A surface crowded with both positive and negative charges poses an awkward problem for a binder, because a side chain that complements one residue may repel its neighbor, and any charge that becomes buried must give up its water. The site considered here, on V-type ATP synthase subunit E from Desulfuromonas, was of this kind, with charge-rich helices lying beside a β-strand and a short loop. The binder was a nanobody (VHH) of 124 residues.

Target sequence, possibly a single domain of the protein: MEALRRQGEEKTRAVREQAEAEEQKARGEALERLDRLEAEFRERRGRALDEQSGALLGEAAAKMRRVRLEAEHALAERLWSLARDALPRLRGDGYPAAFAGLVGELHPLEWQTVRVNPADRDLAAGHFPGAEIGTDPGIVGGLEAVAPGGKVRVCSTWEKRLERAWDELLPGLFREIRRELEDDDAAAKS

Starting nanobody sequence: QVQLVESGGGLVQPGGSLRLSCAASGFTFSSYDMAWFRQAPGKEREGVSWLSSRGGSTTYVDSVKDRFTISRHNANNTVYLQMNMLKPEDTAIYYCAAVKASEIIFIEDEYDYWGQGTQVTVSS

Predicted complex (target, then binder):
Amino acid sequence: MEALRRQGEEKTRAVREQAEAEEQKARGEALERLDRLEAEFRERRGRALDEQSGALLGEAAAKMRRVRLEAEHALAERLWSLARDALPRLRGDGYPAAFAGLVGELHPLEWQTVRVNPADRDLAAGHFPGAEIGTDPGIVGGLEAVAPGGKVRVCSTWEKRLERAWDELLPGLFREIRRELEDDDAAAKS
Amino acid sequence: QVQLVESGGGLVQPGGSLRLSCAASGFTFSSYDMAWFRQAPGKEREGVSWLSSRGGSTTYVDSVKDRFTISRHNANNTVYLQMNMLKPEDTAIYYCAAVKASEIIFIEDEYDYWGQGTQVTVSS
């Protein structure tokens, strides 16, 4: 009787030990699977955040470019207005020589009609003795001329010359403004 | 691709009005002088009106003075020709043209860009 009981107890212990070993193996495999899943989620979340960050930065950069372009346009329009409004100041002692320079740049035609500022009528008559001299207070400096037949017409006014030069002048003006702002920022921090 | 596209032409009775539009693209509109030219049947193309790149100066051929008004809207890249008190003599194909800002007003060969034209017919 005791040998059968001991044999039954040994089989029961062996089954229990086998079940515990299988449970520990299954638990270890589950933990490894959980670790892999956590790593996969962490990596997937990291990629998604990187993609969202890239998209947000791209959108912000595009918005900043638009804001910069709008600000540069507004500044350019203000600089234009200031430059145009400053043109009358060029009518100092050197104006007759500047006017003569504009005349010398004209194509060598017998100009039929010339329009100038009312203050320049006599100056223009001296340069164009055979032409009809008209006036226009909108011409701050320089002249407009019409050839015989009316098919050739030129506008050599100061306003027009500023228009021609504007694309070349504006980048230099922007560089000067940026330099002044950087100097002001450096001075404020010192 | 530079494009100038005219619109607003048509048939109108003498004394009537039309407004031509020219939509520009492919270049810096505010750096260009804009003009309207016209060509009547059997005639050479002629300058009608011109407007400086900043809008500060205009020119009109004598036959349209006080009847036509040129204007531009640089934000919309568009130039307009308002034509009032139209006469049969105004019948022509009207062309929009652009030249880089310069001293040139009416010298056809100096213009950089041209539209296809729009027909204006003034007839009873």

Residues are numbered sequentially along each chain, not by an antibody scheme. All structures and outcomes came from structure prediction rather than measurement, and real binding may differ. Each step was compared with the reference, the best design up to that point, and every substitution was in the nanobody.

## Step 1: Arg54→Gln

In CDR2, Arg54 formed a salt bridge with the target's Glu77, lay against its Trp80 and Glu163, and hydrogen-bonded to Glu163 through the backbone. With Arg54→Gln, predicted affinity decreased. Glutamine kept the packing and the backbone bond, and the binder's Ser53 gained a backbone bond to Glu163, but the salt bridge was gone. The positive charge probably mattered in this acidic corner.

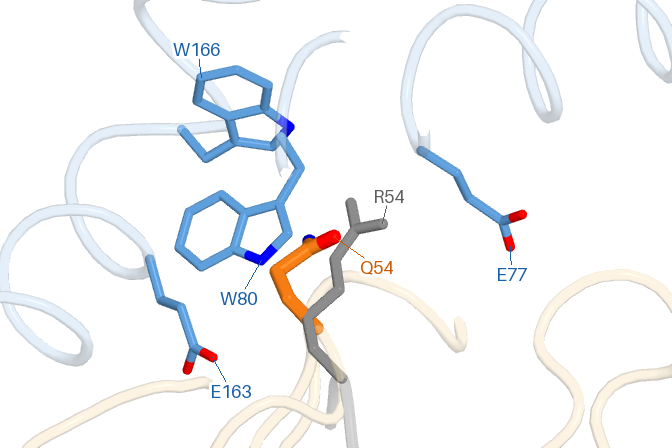
Arg54→Gln, with the old side chain in gray, the new one in orange, and target residues Glu77, Trp80, Glu163 and Trp166 in blue. Each close-up shows one of several predicted models, with close polar atoms joined by dashes; the discussion ignores those that don't recur across predictions.

## Step 2: Glu103→Trp

Glu103 of CDR3 made a backbone-to-backbone hydrogen bond with the target's Cys155 and a salt bridge with its Arg164. Glu103→Trp was predicted to be tolerated, and the reference was unchanged. The backbone bond survived, tryptophan rested against target Ser156, and the binder's Ala101 settled against Arg164. Either the salt bridge had contributed little or the new packing made up for it.

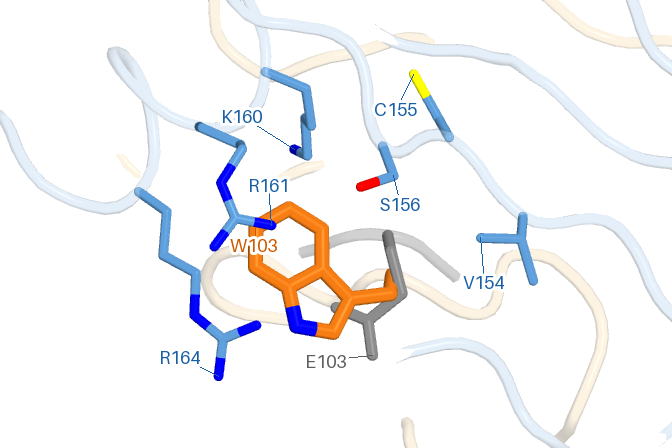
Glu103→Trp among target residues including Cys155, Ser156 and Arg164.

## Step 3: Ser52→Pro

Ser52 of CDR2 was hydrogen-bonded to the target's Glu163. The Ser52→Pro variant was a poorer predicted binder, and its position on the target could not be modelled reliably. Proline lacks a hydroxyl and restricts the backbone, so a lost bond or a distorted loop could have been responsible.

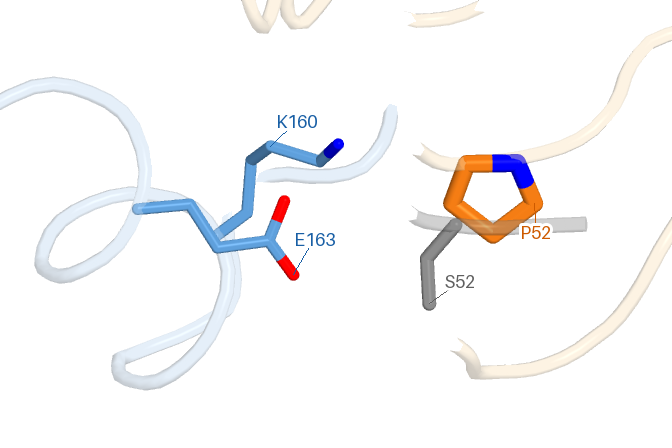
Ser52→Pro with target Lys160 and Glu163.

## Step 4: Ser52→Ala/Glu103→Phe/Ile105→Asp

This step combined Ser52→Ala/Glu103→Phe/Ile105→Asp. Ser52 had bonded to target Glu163, and Glu103 to target Cys155 and Arg164. Ile105, in CDR3, had paired its backbone with that of target Arg153 while packing along the strand from Arg153 to Cys155.

Predicted affinity decreased sharply, and no dependable arrangement of the complex emerged. Removing a hydroxyl and putting a charge in place of a packed hydrocarbon were both plausible causes, but the three effects could not be separated.

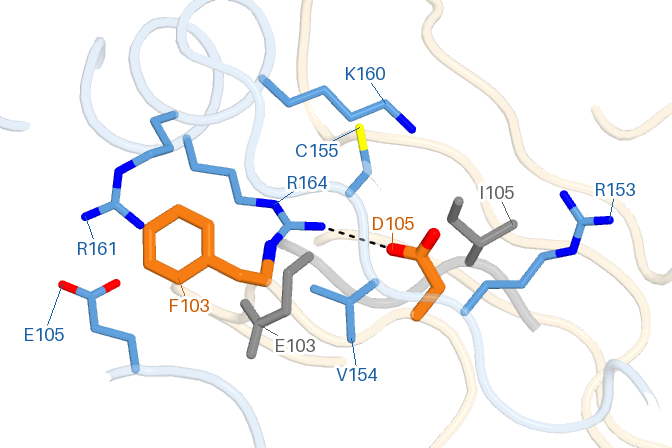
Glu103→Phe and Ile105→Asp, with target residues including Arg153, Val154, Cys155 and Arg164.

## Step 5: Glu103→Thr

Glu103→Thr replaced the glutamate that bonded to the backbone of target Cys155 and paired with target Arg164. The result was a better predicted binder, which became the reference. Threonine retained the backbone bond and also packed against Cys155. Its short, β-branched side chain favors extended conformations and may have suited the strand pairing better than either glutamate or tryptophan did. The salt bridge appeared dispensable.

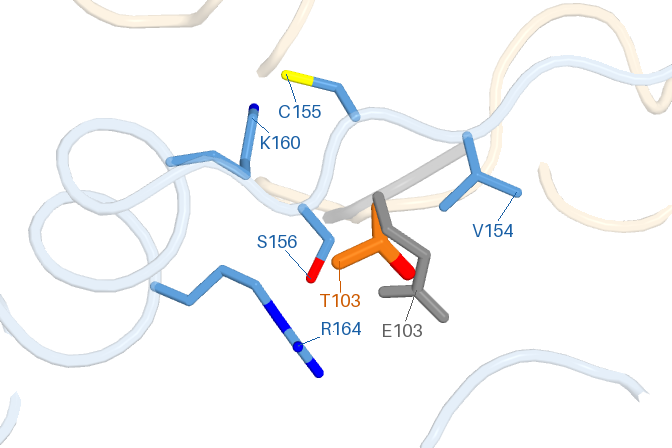
Glu103→Thr beside target Val154, Cys155, Ser156, Lys160 and Arg164.

## Step 6: Ala101→Lys

Ala101 of CDR3 now nestled against the target's Glu163 and Arg164. Ala101→Lys left predicted affinity essentially unchanged and was not retained. Residue 101 exchanged its packing for a backbone hydrogen bond to Arg164, and the binder's Thr103 no longer packed against target Cys155. The gain and the losses may have roughly cancelled.

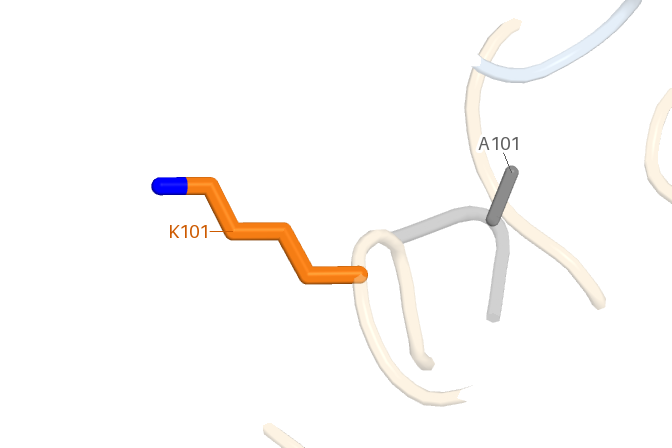
Ala101→Lys, with the old binder superimposed on the new pose and no target residue near enough to be drawn.

## Step 7: Ala101→Leu

The same alanine, lying against target Glu163 and Arg164, next received a hydrophobic replacement, Ala101→Leu. This was predicted to be tolerated, though alanine stayed in the reference. As with lysine, a backbone bond to Arg164 appeared while packing was lost at binder positions 101 and 103. Such similar results from unlike side chains suggested that the complex had shifted to accommodate their bulk without making use of it.

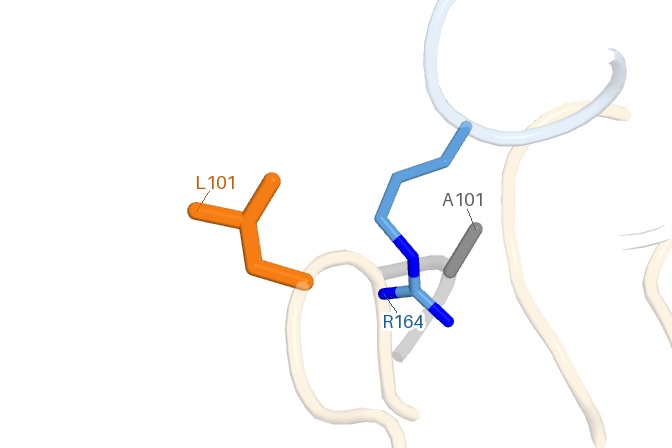
Ala101→Leu near target Arg164, with the old binder superimposed on the new pose.

## Step 8: Gly56→Leu

Gly56 of CDR2 only grazed the target's Glu159. Gly56→Leu was predicted to be damaging, even though leucine reached target Trp80, Arg84 and Glu159. The added contacts did not explain the result. Glycine may have allowed a turn that leucine strained, or covering charged groups with hydrocarbon may have been costly.

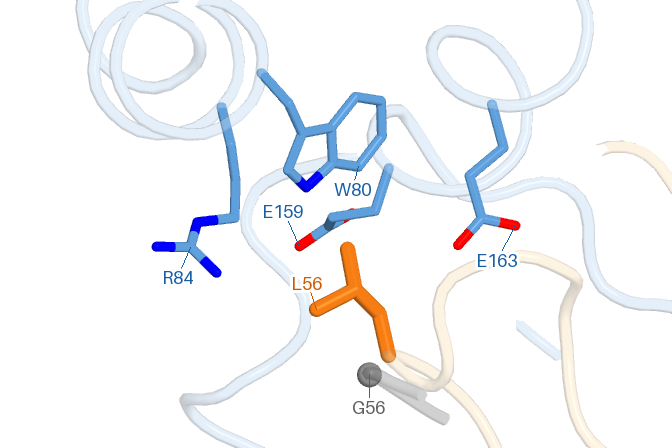
Gly56→Leu with target Trp80, Arg84, Glu159 and Glu163.

## Step 9: Ser31→Arg

In CDR1, Ser31 made a hydrogen bond with the target's Asp167. Ser31→Arg gave a poorer predicted binder. Arginine packed against Asp167 and formed a salt bridge with it, while the binder's Thr103 gained contact with target Ser156. Since the binder's Lys100 had paired with Asp167 from the start, another cation may have added too little to repay the cost of ordering a long side chain.

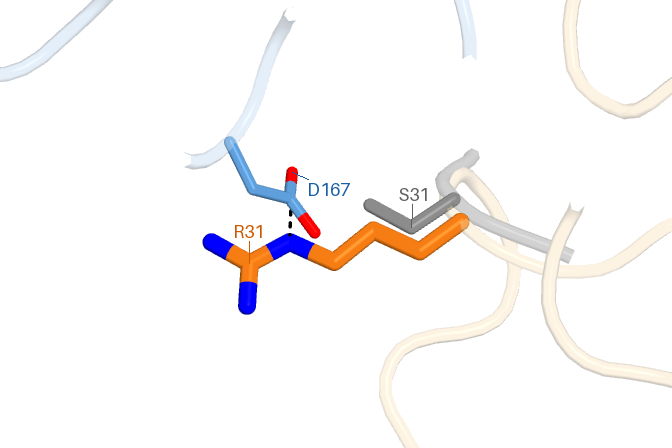
Ser31→Arg next to target Asp167.

## Step 10: Ser52→Asp

Ser52→Asp exchanged the hydroxyl that bonded to target Glu163 for a carboxylate. Predicted affinity decreased steeply. Aspartate pressed against Glu163, bringing like charges together, and a new contact between the binder's Thr103 and target Ser156 did not compensate. Repulsion, added to the loss of the hydrogen bond, probably made this more costly than proline.

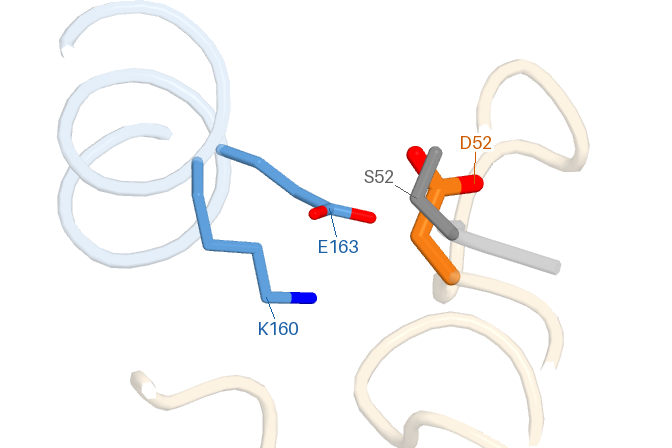
Ser52→Asp beside target Lys160 and Glu163.

## Step 11: Ser52→Tyr/Thr59→Leu/Ser102→Gln

Ser52→Tyr/Thr59→Leu/Ser102→Gln enlarged three side chains. In CDR2, Ser52 had bonded to target Glu163 and Thr59 had rested on target Arg153, while Ser102 of CDR3 had lightly brushed target Lys160 and Arg164.

The combination was predicted to be severely damaging, and the modelled placement was too uncertain to interpret. No single substitution could be blamed, although the result was consistent with position 52 needing a small, neutral hydrogen-bond donor.

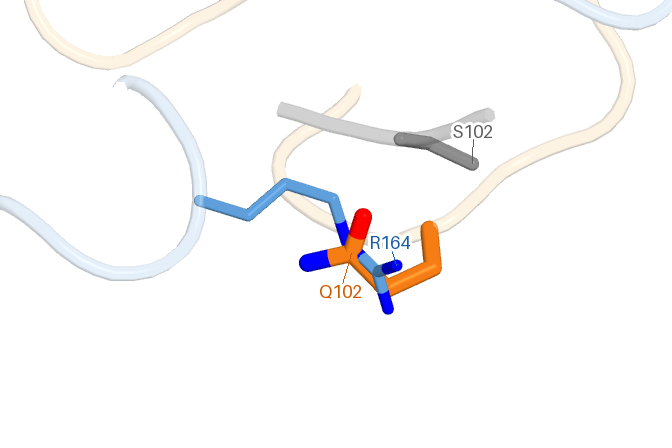
Ser102→Gln near target Arg164, with the variant superimposed on the earlier design's pose.

## Step 12: Ser102→Glu

Ser102→Glu placed an acid where serine had made only marginal contact with target Lys160 and Arg164. Predicted affinity decreased. Residue 102 gained a backbone hydrogen bond to Lys160, but its carboxylate formed no salt bridge with either basic residue. A longer side chain may have been crowded here, or partly stripped of water without finding a partner.

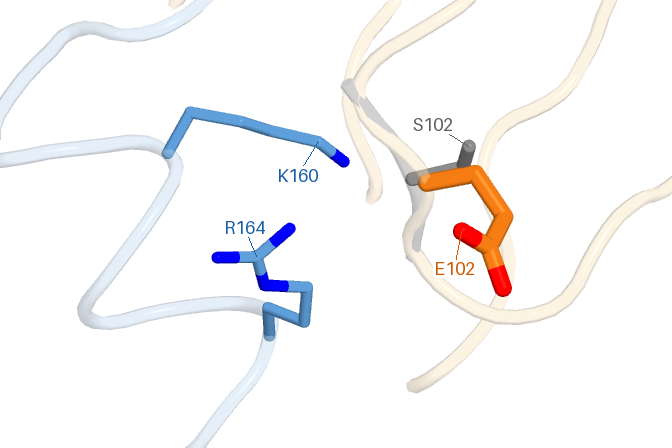
Ser102→Glu with target Lys160 and Arg164.

## Step 13: Ile104→Leu/Phe106→Gly/Ile107→Leu

Three CDR3 residues changed together in Ile104→Leu/Phe106→Gly/Ile107→Leu. Ile104 had lain at the edge of contact with target Arg153 and Val154, Phe106 had skimmed target Lys151, and Ile107 had packed against target Val152.

The set was predicted to be advantageous and was carried forward. Leu104 and Gly106 touched the target only lightly, while Leu107 packed against Lys151. Elsewhere, the binder's Trp50 lay against target Arg153, and its Ala101 gained a backbone bond to target Arg164. The loop may have seated itself better along the strand, but the credit belonged to the set as a whole.

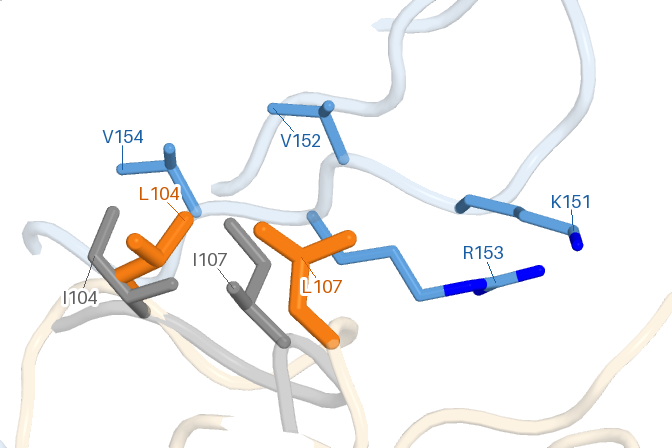
Ile104→Leu and Ile107→Leu along target Lys151, Val152, Arg153 and Val154.

## Step 14: Thr58→Ala

Thr58 of CDR2 made only glancing contact with the target's Arg115. Predicted affinity increased with Thr58→Ala, and this variant became the reference. Alanine was just as peripheral, but the binder's framework residue Tyr60 gained a backbone hydrogen bond to target Arg153, while its Thr103 lost a contact with target Arg164. The benefit was probably indirect, with the smaller residue letting this segment settle against the target.

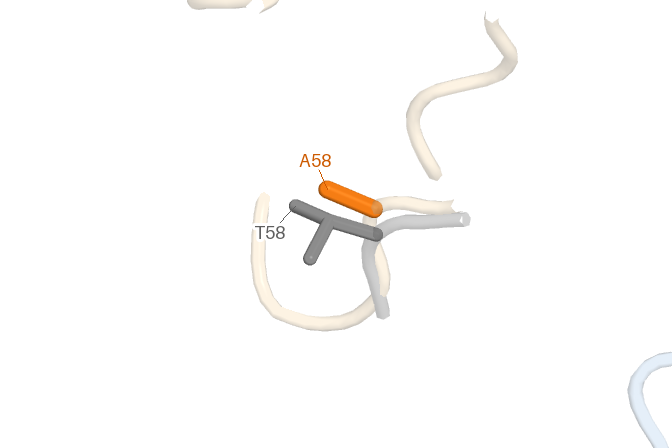
Thr58→Ala, with no target residue close enough to be drawn.

## Step 15: Ala101→Leu

Ala101→Leu was tried again, in a reference whose alanine both packed against target Glu163 and Arg164 and bonded to Arg164 through its backbone. This time the variant was a much poorer predicted binder. Leucine lost these interactions and scarcely reached Arg164, although the binder's Ser53 gained a backbone bond to Glu163. In step 7 a new hydrogen bond had perhaps offset the lost packing, whereas here alanine already supplied both, leaving nothing comparable to gain.

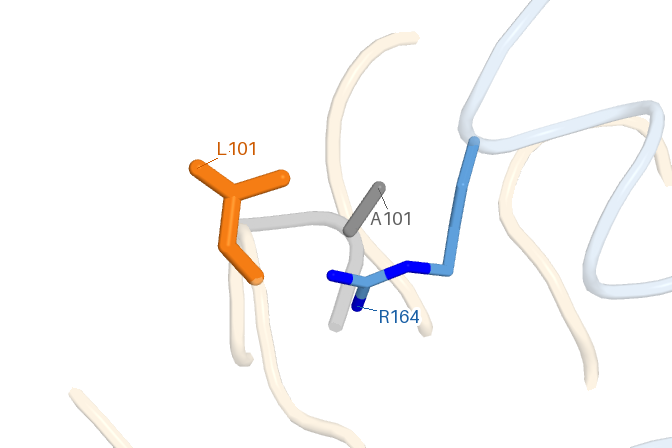
Ala101→Leu in the newer reference near target Arg164, with the old binder superimposed on the new pose.

## Step 16: Leu107→Ile

Leu107 lay against the target's Lys151, and Leu107→Ile restored the starting residue. Predicted affinity held about level, and leucine was kept. Isoleucine made only faint contact with Lys151, and the binder's Ala101 lost its backbone bond to target Arg164. Leucine at 107 was therefore unlikely to have been the main source of the gain in step 13.

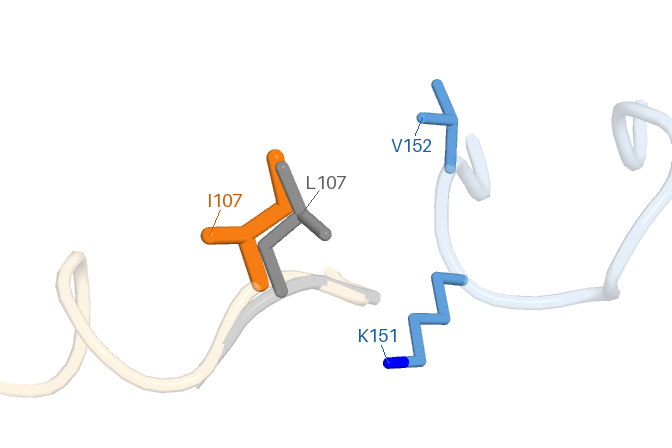
Leu107→Ile beside target Lys151 and Val152.

## Step 17: Ser31→Arg/Trp50→Leu/Gly56→Asp

Ser31→Arg/Trp50→Leu/Gly56→Asp altered CDR1 and CDR2. Ser31 had bonded to target Asp167, Trp50 had packed against target Arg153, and Gly56 had sat just within reach of target Glu159.

The variant was a far poorer predicted binder, with no trustworthy model of the complex. Arg31 had already been unfavorable alone in an earlier reference. Losing the aromatic ring and placing an acid near Glu159 may have added to the harm, but neither was tested separately.

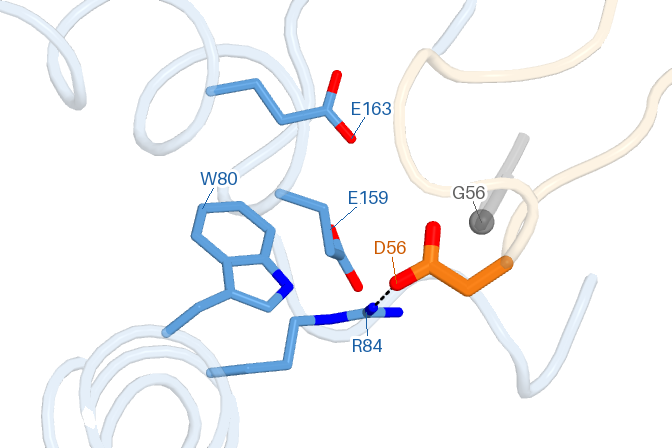
Gly56→Asp with target Trp80, Arg84, Glu159 and Glu163.

## What the predictions favored

The best design was that of step 14, which carried Thr58→Ala/Glu103→Thr/Ile104→Leu/Phe106→Gly/Ile107→Leu. It was a far better predicted binder than the starting nanobody, and its interface was modelled with confidence.

Final nanobody sequence: QVQLVESGGGLVQPGGSLRLSCAASGFTFSSYDMAWFRQAPGKEREGVSWLSSRGGSATYVDSVKDRFTISRHNANNTVYLQMNMLKPEDTAIYYCAAVKASTLIGLEDEYDYWGQGTQVTVSS

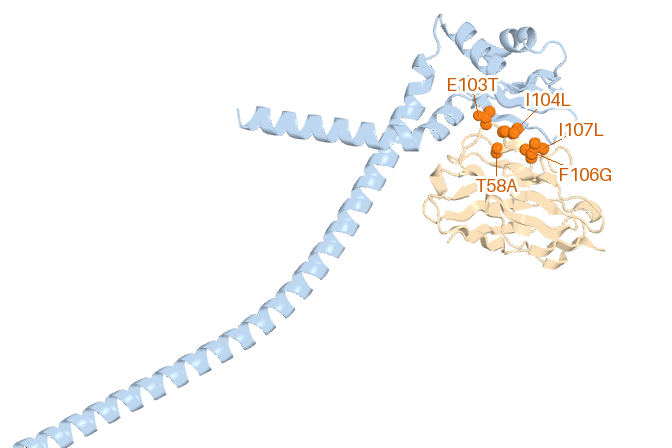
The final complex, with the target in pale blue, the binder in pale orange and the side chains that differ from the start as orange spheres.

Along the target's strand, the predictions favored backbone pairing supported by uncharged side chains. The binder's Thr103 paired with target Cys155 and its Ile105 with target Arg153, which was also held by the binder's Trp50, Thr59 and Tyr60. Alanine was preferred to threonine at binder position 58, and either leucine or isoleucine served at 107.

Around the helices, they favored a positive charge at binder position 54, where arginine reached target Glu77 and lay on Trp80. Binder residues Asp33, Glu44 and Lys100 formed salt bridges with target Lys160, Lys151 and Asp167 respectively, though none was varied. Small residues suited the other positions tested there: serine at 31, 52 and 102, glycine at 56 and alanine at 101. Every variant lacking Ser52 fared worse, although in the final model Ser53 and Arg54 supplied the hydrogen bonds to target Glu163.

The predictions argued against an acid beside target Glu163, against bulk at those small positions, and against adding a charge merely because an opposite one lay nearby. They favored a close fit of the binder's backbone to the target over extra side-chain contacts.